Target, dihydrofolate reductase from a Verrucomicrobiales bacterium: MVEVTLIAAVSADGFISCGRGIPWDLPEDKKHFRAYAEKKWLLLGRVTHSEMSGWFRDHHPLVMTRDAGCKVTPGQCVASVEEALHLAESADQPELLVCGGSQIYAEAMPFADKLVITHVDRILGAGLPFPKIHRQSWEPVSRIIHGTDALHDISFEIITWRRVAALPGAGWTVGEAA

Starting binder, an antibody Fv: VH: EVQLQESGPSLVKPSQTLSLTCSVTGDPLAANYISWIRKFPGNKLEYMGYIYKDGNKYYHPSLKSRISITRDTSKNQHYLQLSSVTTEDTATYYCANLLRHYWGEGTLVTVSA VL: DIVLTQSPATLSVTPGDSVSLSCRASQSISRKLHWYQQKSHESPRLLIKYLTMLVSGIPSRFSGSGSGTDFTLSINSVETEDFGMYFCQQVYNKPYTFGGGTKLEIK

Predicted complex (target, then binder):
Amino acid sequence: MVEVTLIAAVSADGFISCGRGIPWDLPEDKKHFRAYAEKKWLLLGRVTHSEMSGWFRDHHPLVMTRDAGCKVTPGQCVASVEEALHLAESADQPELLVCGGSQIYAEAMPFADKLVITHVDRILGAGLPFPKIHRQSWEPVSRIIHGTDALHDISFEIITWRRVAALPGAGWTVGEAA
Amino acid sequence: EVQLQESGPSLVKPSQTLSLTCSVTGDPLAANYISWIRKFPGNKLEYMGYIYKDGNKYYHPSLKSRISITRDTSKNQHYLQLSSVTTEDTATYYCANLLRHYWGEGTLVTVSA
Amino acid sequence: DIVLTQSPATLSVTPGDSVSLSCRASQSISRKLHWYQQKSHESPRLLIKYLTMLVSGIPSRFSGSGSGTDFTLSINSVETEDFGMYFCQQVYNKPYTFGGGTKLEIK
């Protein structure tokens, strides 16, 4: 079996970008992402794959697209999250790491077991969204706080979320909580 | 409009090889992953195996000595062969893409002397 | 092999009843459970994938619930088109296995 993890940096109001690139520069978050992604199988969109050209080392990128003629280097093309899971399982990978963009996060969220989210203390007002994290379905299990410093003019916190084990349909309602 | 269609003989004699073809139309992505499943009399479903576009295959351990799953990408066709059949292999045979969730119509194969 | 045990084998109901169909796994399979419907002379039709994900085009009266080994397909207000066979399938480990089925029939 393969654990599905979404990893993202998200503004206070739920956006991953403002449409004109990344609106913050967070060296410690970039370090966190590189460390977390090391040697892993990655699920991402064609645009994200292209933007990360030259970044990949010991990674195995899976590019999600409906284009049957898709060819990418490095990595390979898949048509669905389920196809990506098939490949990761066949390669005995313990984790499939979903790296965006917005559409890929939306399609992968129903499959996700874990979210590793950098919550950036910045309001963007508009942009490409990250799927809503419903507190009825997700609980925080760890938190790392990064205040402002010489290299960071914005504070942020990295929260690991796990999907709630007990599911609706057993005669009870998961309460809302902020 | 994806369509998967099984074809082949409906009657096979014991000890012969059962041979079926799965034809895929409507979306070339649907041919990337084809599984074979059979339903026995009495409604028992058995997953037989698959072939993926990179050539990786899987066979159910109980069938491994008798089964072959192959494909011809130029024809968008996949093939099931099951050797040394007995009456216990009588079933409705389906091809399916279980990653995109398309099923063929199924074809009944009767193994009888 | 992971064994899936479905109960009851047959469930007789009147349209409008709400029902629950059980599937139990011989070991934990996480959320890796699918539910299928198969009507007479038709191919299996996927209703629910990965425990709770309703497939596009499937009516919202169908829902899936459960945990690791005990799973339930619920149908709120059964309609005449719902009668037929229901199978669970685990996709946790190969070989992927199916339950023995539950026949939903008119009382």
């Amino acid at each position: 079996m393969v654990e599905v993890t979404l990893i993202a940096a998200v503004s206070a109001d739920g956006f991953i970008s403002c449409g004109r690139g990344i609106p913050w520069d967070l060296p410690e978050d970039k370090k966190h992402f590189r460390a977390y992604a090391e040697k892993k199988w990655l699920l991402l969109g064609r645009v994200t794959h292209s933007e990360m050209s030259g970044w990949f080392r010991d990674h195995h990128p899976l590019v999600m697209t409906r284009d049957a003629g898709c060819k990418v280097t490095p990595g390979q093309c898949v048509a669905s999250v389920e196809e990506a899971l098939h490949l990761a399982e066949s390669a005995d990978q313990p984790e499939l790491l979903v790296c965006g963009g917005s559409q890929i996060y939306a399609e992968a969220m129903p499959f996700a077991d874990k979210l590793v989210i950098t919550h950036v203390d910045r309001i963007l007002g508009a942009g490409l969204p990250f799927p809503k994290i419903h507190r009825q379905s997700w609980e925080p299990v760890s938190r790392i706080i990064h205040g402002t410093d010489a290299l960071h003019d914005i504070s942020f916190e990295i929260i690991t979320w796990r999907r709630v084990a007990a599911l609706p349909g057993a005669g009870w309602t998961v309460g809302e909580a902020a | 409009e994806v369509q998967l269609q099984e074809s082949g003989p409906s009657l096979v004699k014991p000890s012969q090889t059962l041979s079926l073809t799965c034809s895929v139309t409507g979306d070339p992505l649907a041919a990337n992953y084809i599984s074979w499943i059979r339903k026995f009399p009495g409604n028992k479903l058995e997953y037989m195996g698959y072939i993926y576009k990179d050539g990786n295959k899987y066979y159910h351990p109980s069938l491994k000595s008798r089964i072959s799953i192959t494909r011809d990408t130029s024809k968008n066709q996949h093939y099931l062969q099951l050797s040394s059949v007995t009456t216990e292999d009588t079933a409705t045979y389906y091809c399916a893409n279980l990653l995109r969730h398309y099923w063929g119509e199924g074809t009944l194969v009767t193994v009888s002397a | 092999d992971i064994v899936l045990t479905q109960s009851p084998a047959t469930l007789s109901v009147t349209p409008g009843d709400s029902v629950s169909l059980s599937c139990r796994a011989s070991q934990s399979i996480s959320r890796k459970l699918h539910w299928y419907q198969q009507k007479s002379h038709e191919s299996p039709r996927l209703l629910i994938k990965y425990l709770t994900m309703l497939v596009s085009g499937i009516p919202s009266r169908f829902s899936g619930s459960g945990s690791g080994t005990d799973f339930t397909l619920s149908i709120n207000s059964v309609e005449t088109e719902d009668f037929g066979m229901y199978f669970c399938q685990q996709v946790y480990n190969k070989p992927y296995t199916f339950g023995g089925g539950t026949k939903l029939e008119i009382k």

The site centres on a target helix carrying E82, E83, H86 and L87. The heavy chain meets this helix and the nearby R66, A68 and A79, while the light chain reaches E82, M1, P110, F111 and R163. Numbering is sequential along each chain, and residues without a heavy-chain or light-chain label belong to the target.

All structures and effects here come from computed models of the complex, with nothing measured in the laboratory. Each design is compared with the parent sequence, meaning the best one so far.

Problem: What does heavy-chain H101→R, in CDR-H3, do to the starting design?

Solution: It brings a large predicted loss, and the parent sequence stands. The histidine lies against E82 and hydrogen-bonds to it, whereas arginine holds no lasting contact with the target. A positive charge looks attractive beside a glutamate, but the long, flexible side chain probably cannot reproduce the fit of the ring.

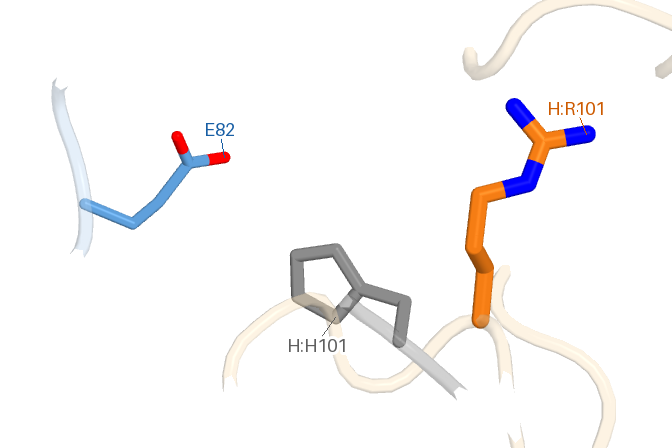
Heavy-chain H101→R beside E82, with the old side chain in gray, the new one in orange and the target in blue. These views use one predicted model apiece and draw its polar contacts as dashes; the text counts only contacts that most of the models share.

Problem: How does heavy-chain H101→Y fare at the same position?

Solution: Tyrosine is expected to help, and this design becomes the parent sequence. Like histidine, it both rests on E82 and hydrogen-bonds to it, while heavy-chain L29 slips off A79. These contacts do not explain the gain, though the larger ring may fit better. The position seems to suit an aromatic side chain with a polar group.

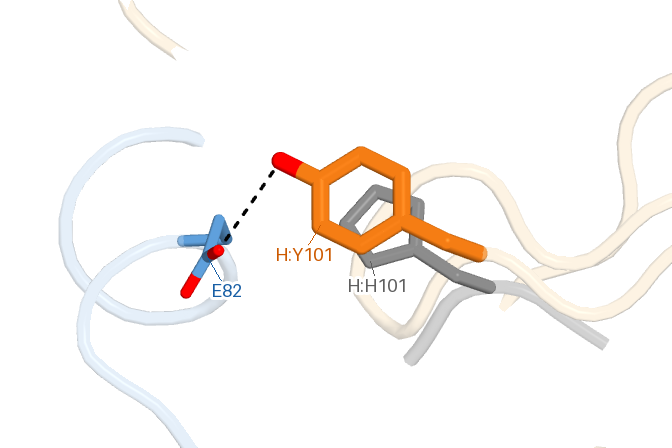
Heavy-chain H101→Y next to E82.

Problem: What follows from pairing light-chain K49→R, in the framework, with light-chain Y50→F, in CDR-L2?

Solution: The pair gives a predicted loss and is dropped. Arginine keeps the lysine's salt bridge to E82, and phenylalanine keeps the tyrosine's packing on F111 while also touching E82. With no contact visibly missing, the cause is unclear. Either the bulkier charged group or the absent hydroxyl could be responsible.

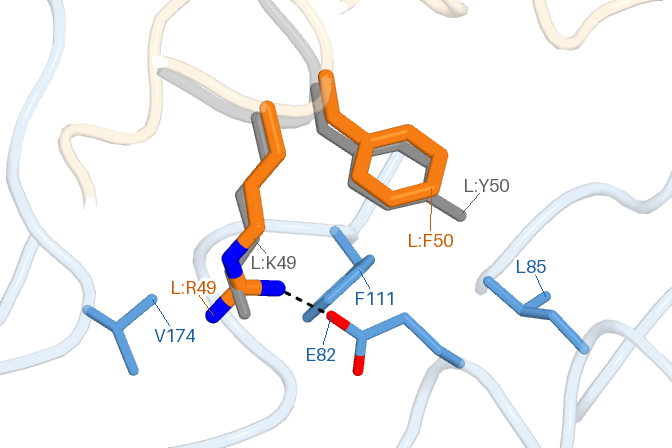
Light-chain K49→R and Y50→F with E82, L85 and F111.

Problem: What is the effect of light-chain K32→R, in CDR-L1?

Solution: The result is a predicted gain, and the mutation joins the parent sequence. Lysine only packs against M1. Arginine does that too and adds a hydrogen bond to the backbone of V2, plausibly because its guanidinium group reaches farther and offers more donors. Heavy-chain R100 also moves away from the like charge of R66.

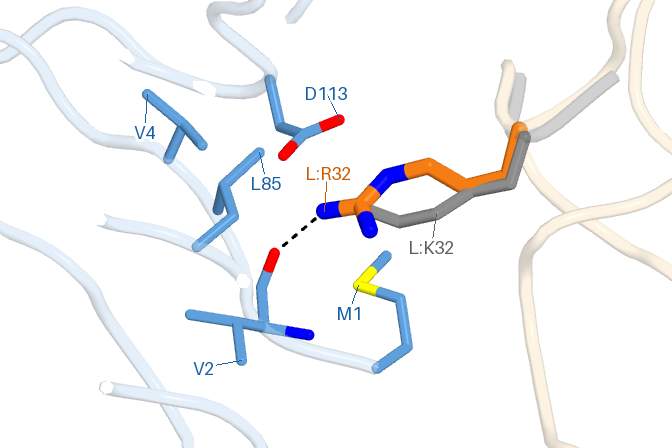
Light-chain K32→R among M1, V2, L85 and D113.

Problem: How does a design with heavy-chain N32→D, in CDR-H1, and light-chain T52→F, in CDR-L2, compare?

Solution: Together they are expected to help, and both are carried forward. The threonine only grazes A166, while phenylalanine lies against P110 and R163, good partners for an aromatic face. The asparagine makes glancing contact with E83, and aspartate puts a like charge near it, which would normally be unfavorable.

Elsewhere, light-chain R31 gains a hydrogen bond to the F111 backbone, and heavy-chain R100 forms a salt bridge with E83 while returning close to R66. The new ring is the easier explanation to picture, but this design cannot divide the credit.

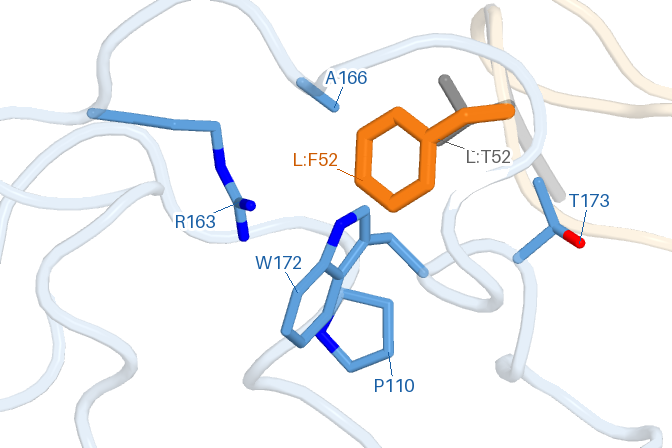
Light-chain T52→F near P110, R163 and A166.

Problem: What happens with light-chain L54→S, in CDR-L2?

Solution: The prediction is essentially unchanged, so the parent sequence keeps leucine. That leucine has no regular partner on the target, and serine merely brushes V174. The position appears too peripheral for this change in size and polarity to matter.

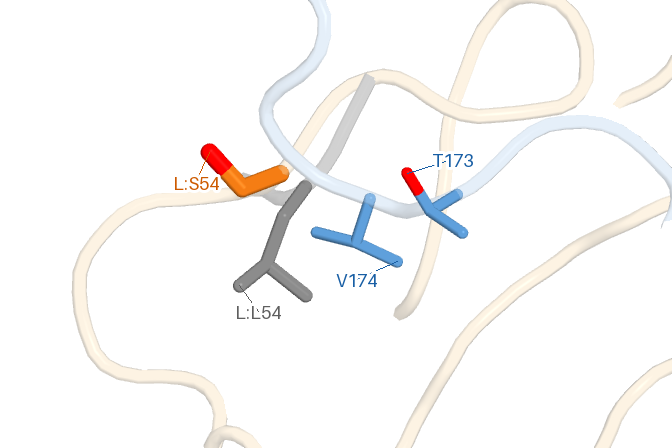
Light-chain L54→S near T173 and V174.

Problem: What does heavy-chain L99→E do in CDR-H3?

Solution: It is expected to hurt badly and is discarded. Leucine spans E82, E83 and H86 on the helix. Glutamate still touches E82 and H86, and even hydrogen-bonds to H86, but loses E83. The antibody shifts, separating heavy-chain L29 from A68 and heavy-chain R100 from E83 and R66. A negative charge beside two target glutamates probably costs much more than one hydrogen bond repays.

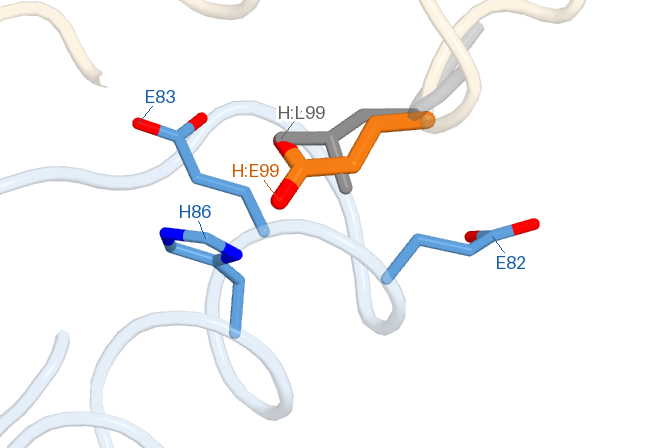
Heavy-chain L99→E against E82, E83 and H86.

Problem: How does the design respond to heavy-chain L29→S, in CDR-H1?

Solution: Neither a gain nor a loss is predicted, and the parent sequence stays. Leucine rests on A68, a contact that the shorter serine gives up. Light-chain Y50 also leaves E82, and heavy-chain R100 loses both its salt bridge to E83 and its closeness to R66. These contacts may be minor, or relief from repulsion may offset their loss.

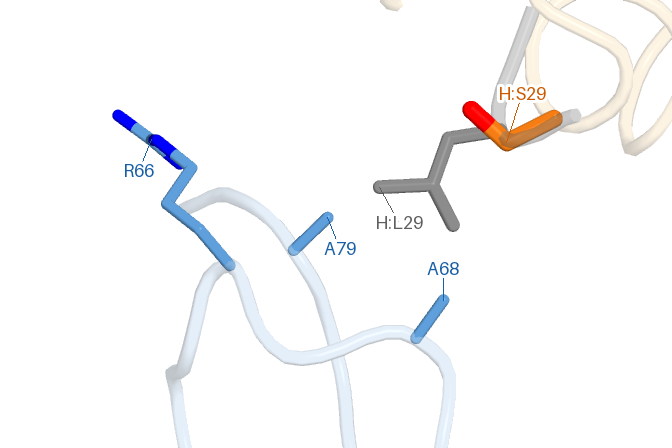
Heavy-chain L29→S with R66, A68 and A79.

Problem: What comes of light-chain N93→S, in CDR-L3?

Solution: It makes no real predicted difference and is not adopted. Neither small polar side chain engages the target consistently. Heavy-chain R100 drifts from R66 again, which suggests that easing this repulsion is not enough for a gain.

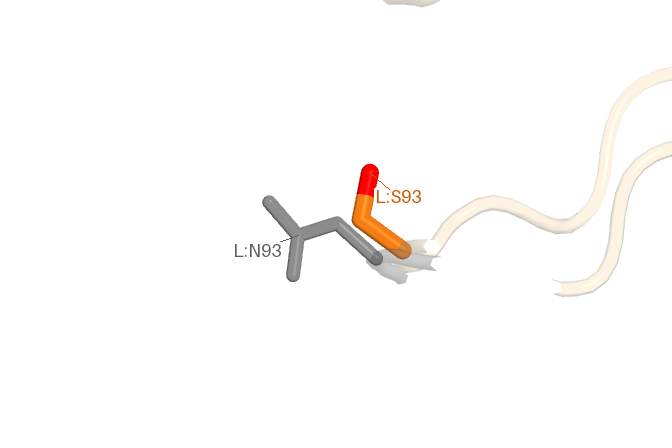
Light-chain N93→S, with no target residue close enough to be drawn.

Problem: What results from combining heavy-chain R100→D, in CDR-H3, with light-chain L54→T?

Solution: The predicted loss is large, and neither mutation is kept. In the parent sequence, the arginine forms a salt bridge with E83 and sits near R66, while the leucine is away from the target. The mutant cannot be placed reliably on the target, so its contacts are unknown.

Since serine is tolerated at light-chain position 54, suspicion falls on the aspartate, although it is not tested alone. It might complement R66, but it would also bring negative charge toward an acidic helix.

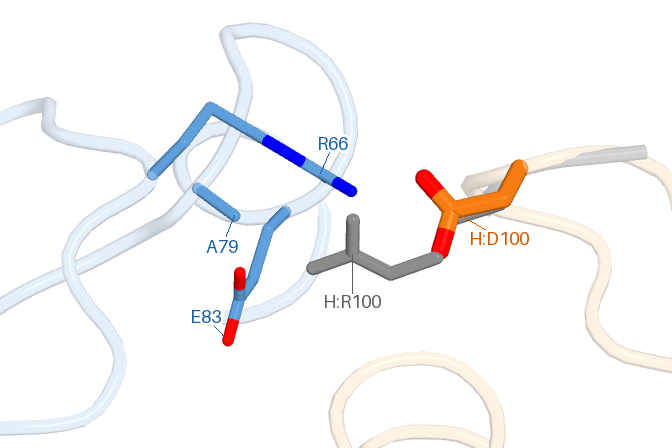
Heavy-chain R100→D with R66, A79 and E83.

Problem: How does heavy-chain L99→Y compare with the parent sequence?

Solution: Tyrosine is expected to hurt here, so leucine remains. Like glutamate, it touches E82 and H86 and hydrogen-bonds to H86, but gives up leucine's packing on E83. Because tyrosine is uncharged, repulsion cannot be the whole story at this position, and shape probably matters too.

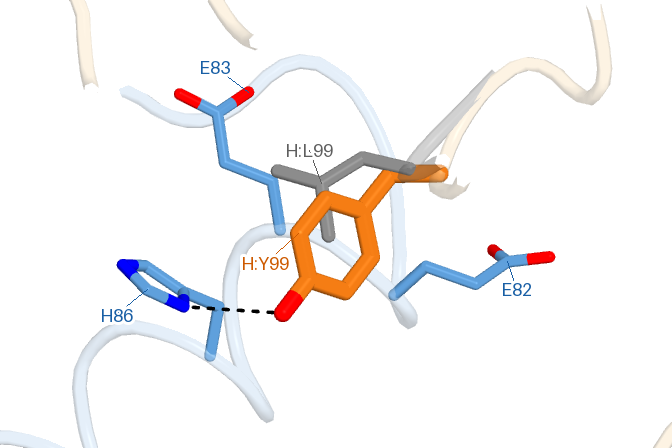
Heavy-chain L99→Y beside E82, E83 and H86.

Problem: What is the outcome of light-chain Y92→I, in CDR-L3?

Solution: The two designs come out about level in the prediction, and the parent sequence is retained. Isoleucine packs against M1, as tyrosine does. The flexible methionine seems content with either nonpolar surface, with no evident need for a ring or hydroxyl.

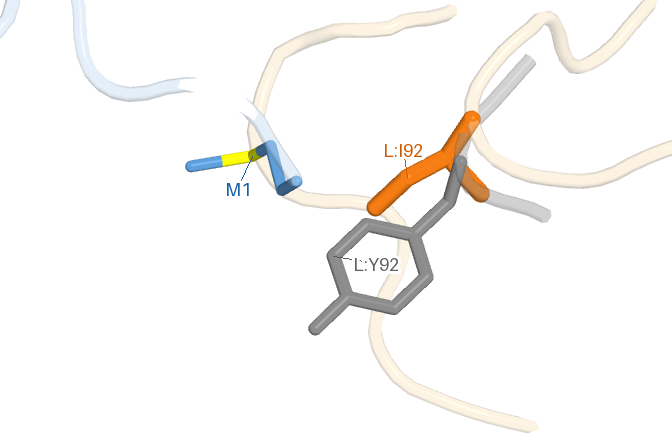
Light-chain Y92→I next to M1.

Problem: What does light-chain M53→Y do in CDR-L2?

Solution: This mutation produces a predicted loss and is set aside. Methionine covers both P110 and F111, but tyrosine reaches only P110, and light-chain Y50 loses its contact with E82. A flexible chain can probably follow this nonpolar patch more closely than a rigid ring can.

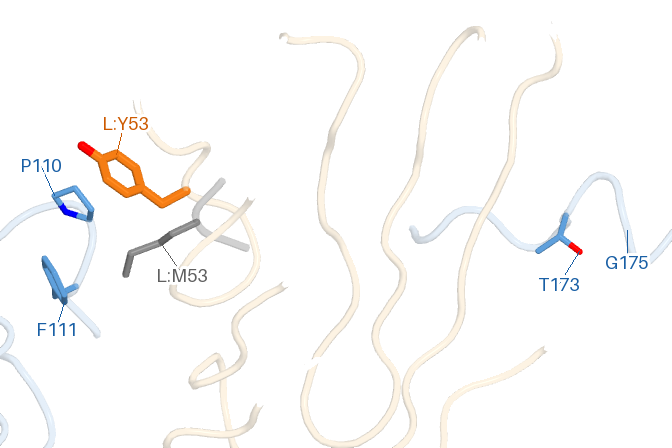
Light-chain M53→Y with P110 and F111.

Problem: What happens when light-chain R32→K and light-chain F52→T restore two starting residues?

Solution: The double reversal is expected to hurt, so the parent sequence holds. The arginine packs on M1, hydrogen-bonds to the V2 backbone and, in this parent, forms a salt bridge with E89. Lysine only skims M1, V2 and L85. Threonine loses the phenylalanine's contacts with P110 and R163.

The antibody also shifts, and light-chain R31 loses its backbone hydrogen bonds to F111 and A112 and its salt bridge to D113. The two larger residues may therefore help position their neighbor, though their shares cannot be separated here.

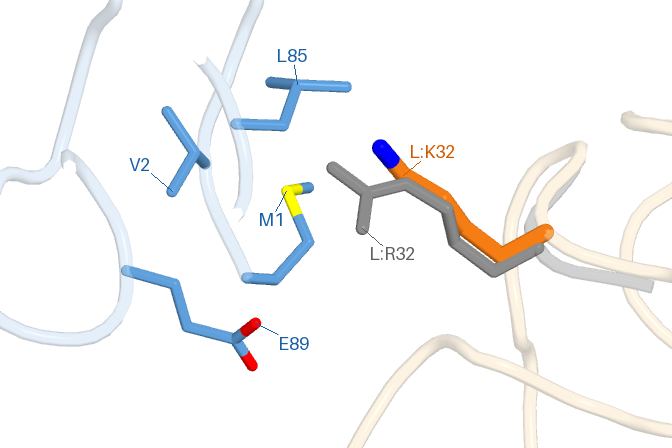
Light-chain R32→K near M1, V2, L85 and E89.

Problem: How does heavy-chain L99→V fare?

Solution: A predicted loss follows, and valine is not kept. The shorter side chain retains leucine's contacts with E82 and E83 but misses H86. Heavy-chain R100 moves off R66, and new contacts appear: heavy-chain Y50 hydrogen-bonds to S90, light-chain N93 hydrogen-bonds to the M1 backbone, and light-chain Y96 meets E89. These apparently do not compensate. Of the four residues tried here, only leucine covers all three helix partners.

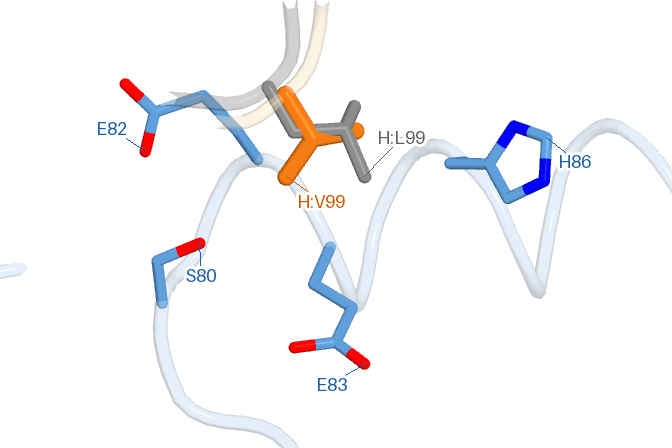
Heavy-chain L99→V with E82, E83 and H86.

Problem: What is the effect of heavy-chain K57→T, in CDR-H2, together with light-chain N93→S?

Solution: No appreciable change is predicted, and the parent sequence stays. Neither position has a stable target contact before or after mutation, which probably explains why even removing a charge has so little effect.

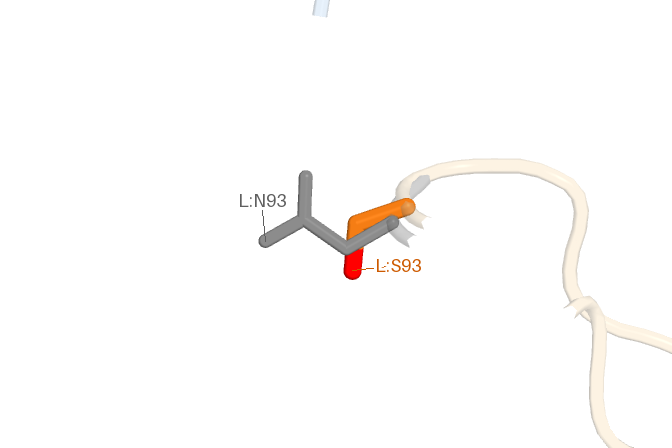
Light-chain N93→S, shown without target residues because none lies close enough.

The best design overall carries heavy-chain N32→D and H101→Y with light-chain K32→R and T52→F. It shows a large predicted gain over the start, and its interface is modelled with confidence.

Final sequence: VH: EVQLQESGPSLVKPSQTLSLTCSVTGDPLAADYISWIRKFPGNKLEYMGYIYKDGNKYYHPSLKSRISITRDTSKNQHYLQLSSVTTEDTATYYCANLLRYYWGEGTLVTVSA VL: DIVLTQSPATLSVTPGDSVSLSCRASQSISRRLHWYQQKSHESPRLLIKYLFMLVSGIPSRFSGSGSGTDFTLSINSVETEDFGMYFCQQVYNKPYTFGGGTKLEIK

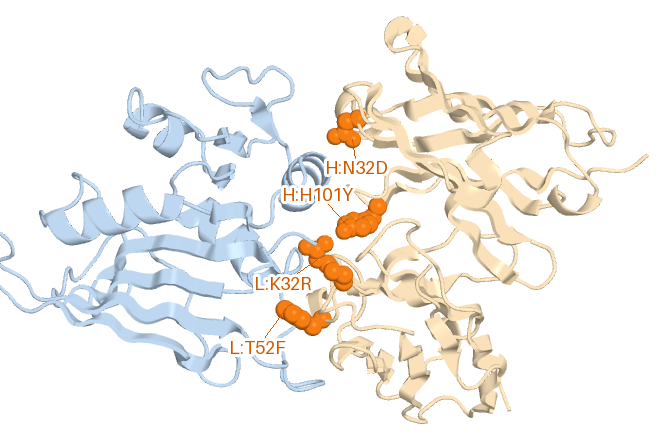
The final complex, with the target in pale blue, the binder in pale orange and side chains that differ from the start as orange spheres.

On the acidic helix, the predictions favor leucine at heavy-chain 99, spanning E82, E83 and H86, and tyrosine at heavy-chain 101, packing and hydrogen-bonding on E82. Around them, the modelled interface keeps heavy-chain Y33, Y50 and Y52 against H86, with salt bridges from heavy-chain K53 and R100 to E83 and from light-chain K49 to E82.

On the other side of the site, they favor arginine at light-chain 32 for M1, V2 and E89, and flexible methionine at light-chain 53 for P110 and F111. Phenylalanine at light-chain 52 appears to suit P110 and R163, though it is only ever changed alongside another residue. Heavy-chain 29 and 57 and light-chain 54, 92 and 93 tolerate the substitutions tried.

The predictions argue against glutamate, tyrosine or valine at heavy-chain 99, arginine at heavy-chain 101, tyrosine at light-chain 53, the light-chain K49→R and Y50→F pair, and probably aspartate at heavy-chain 100. Charge alone is a poor guide to this acidic site, where the favored side chains also fit the shape of the surface.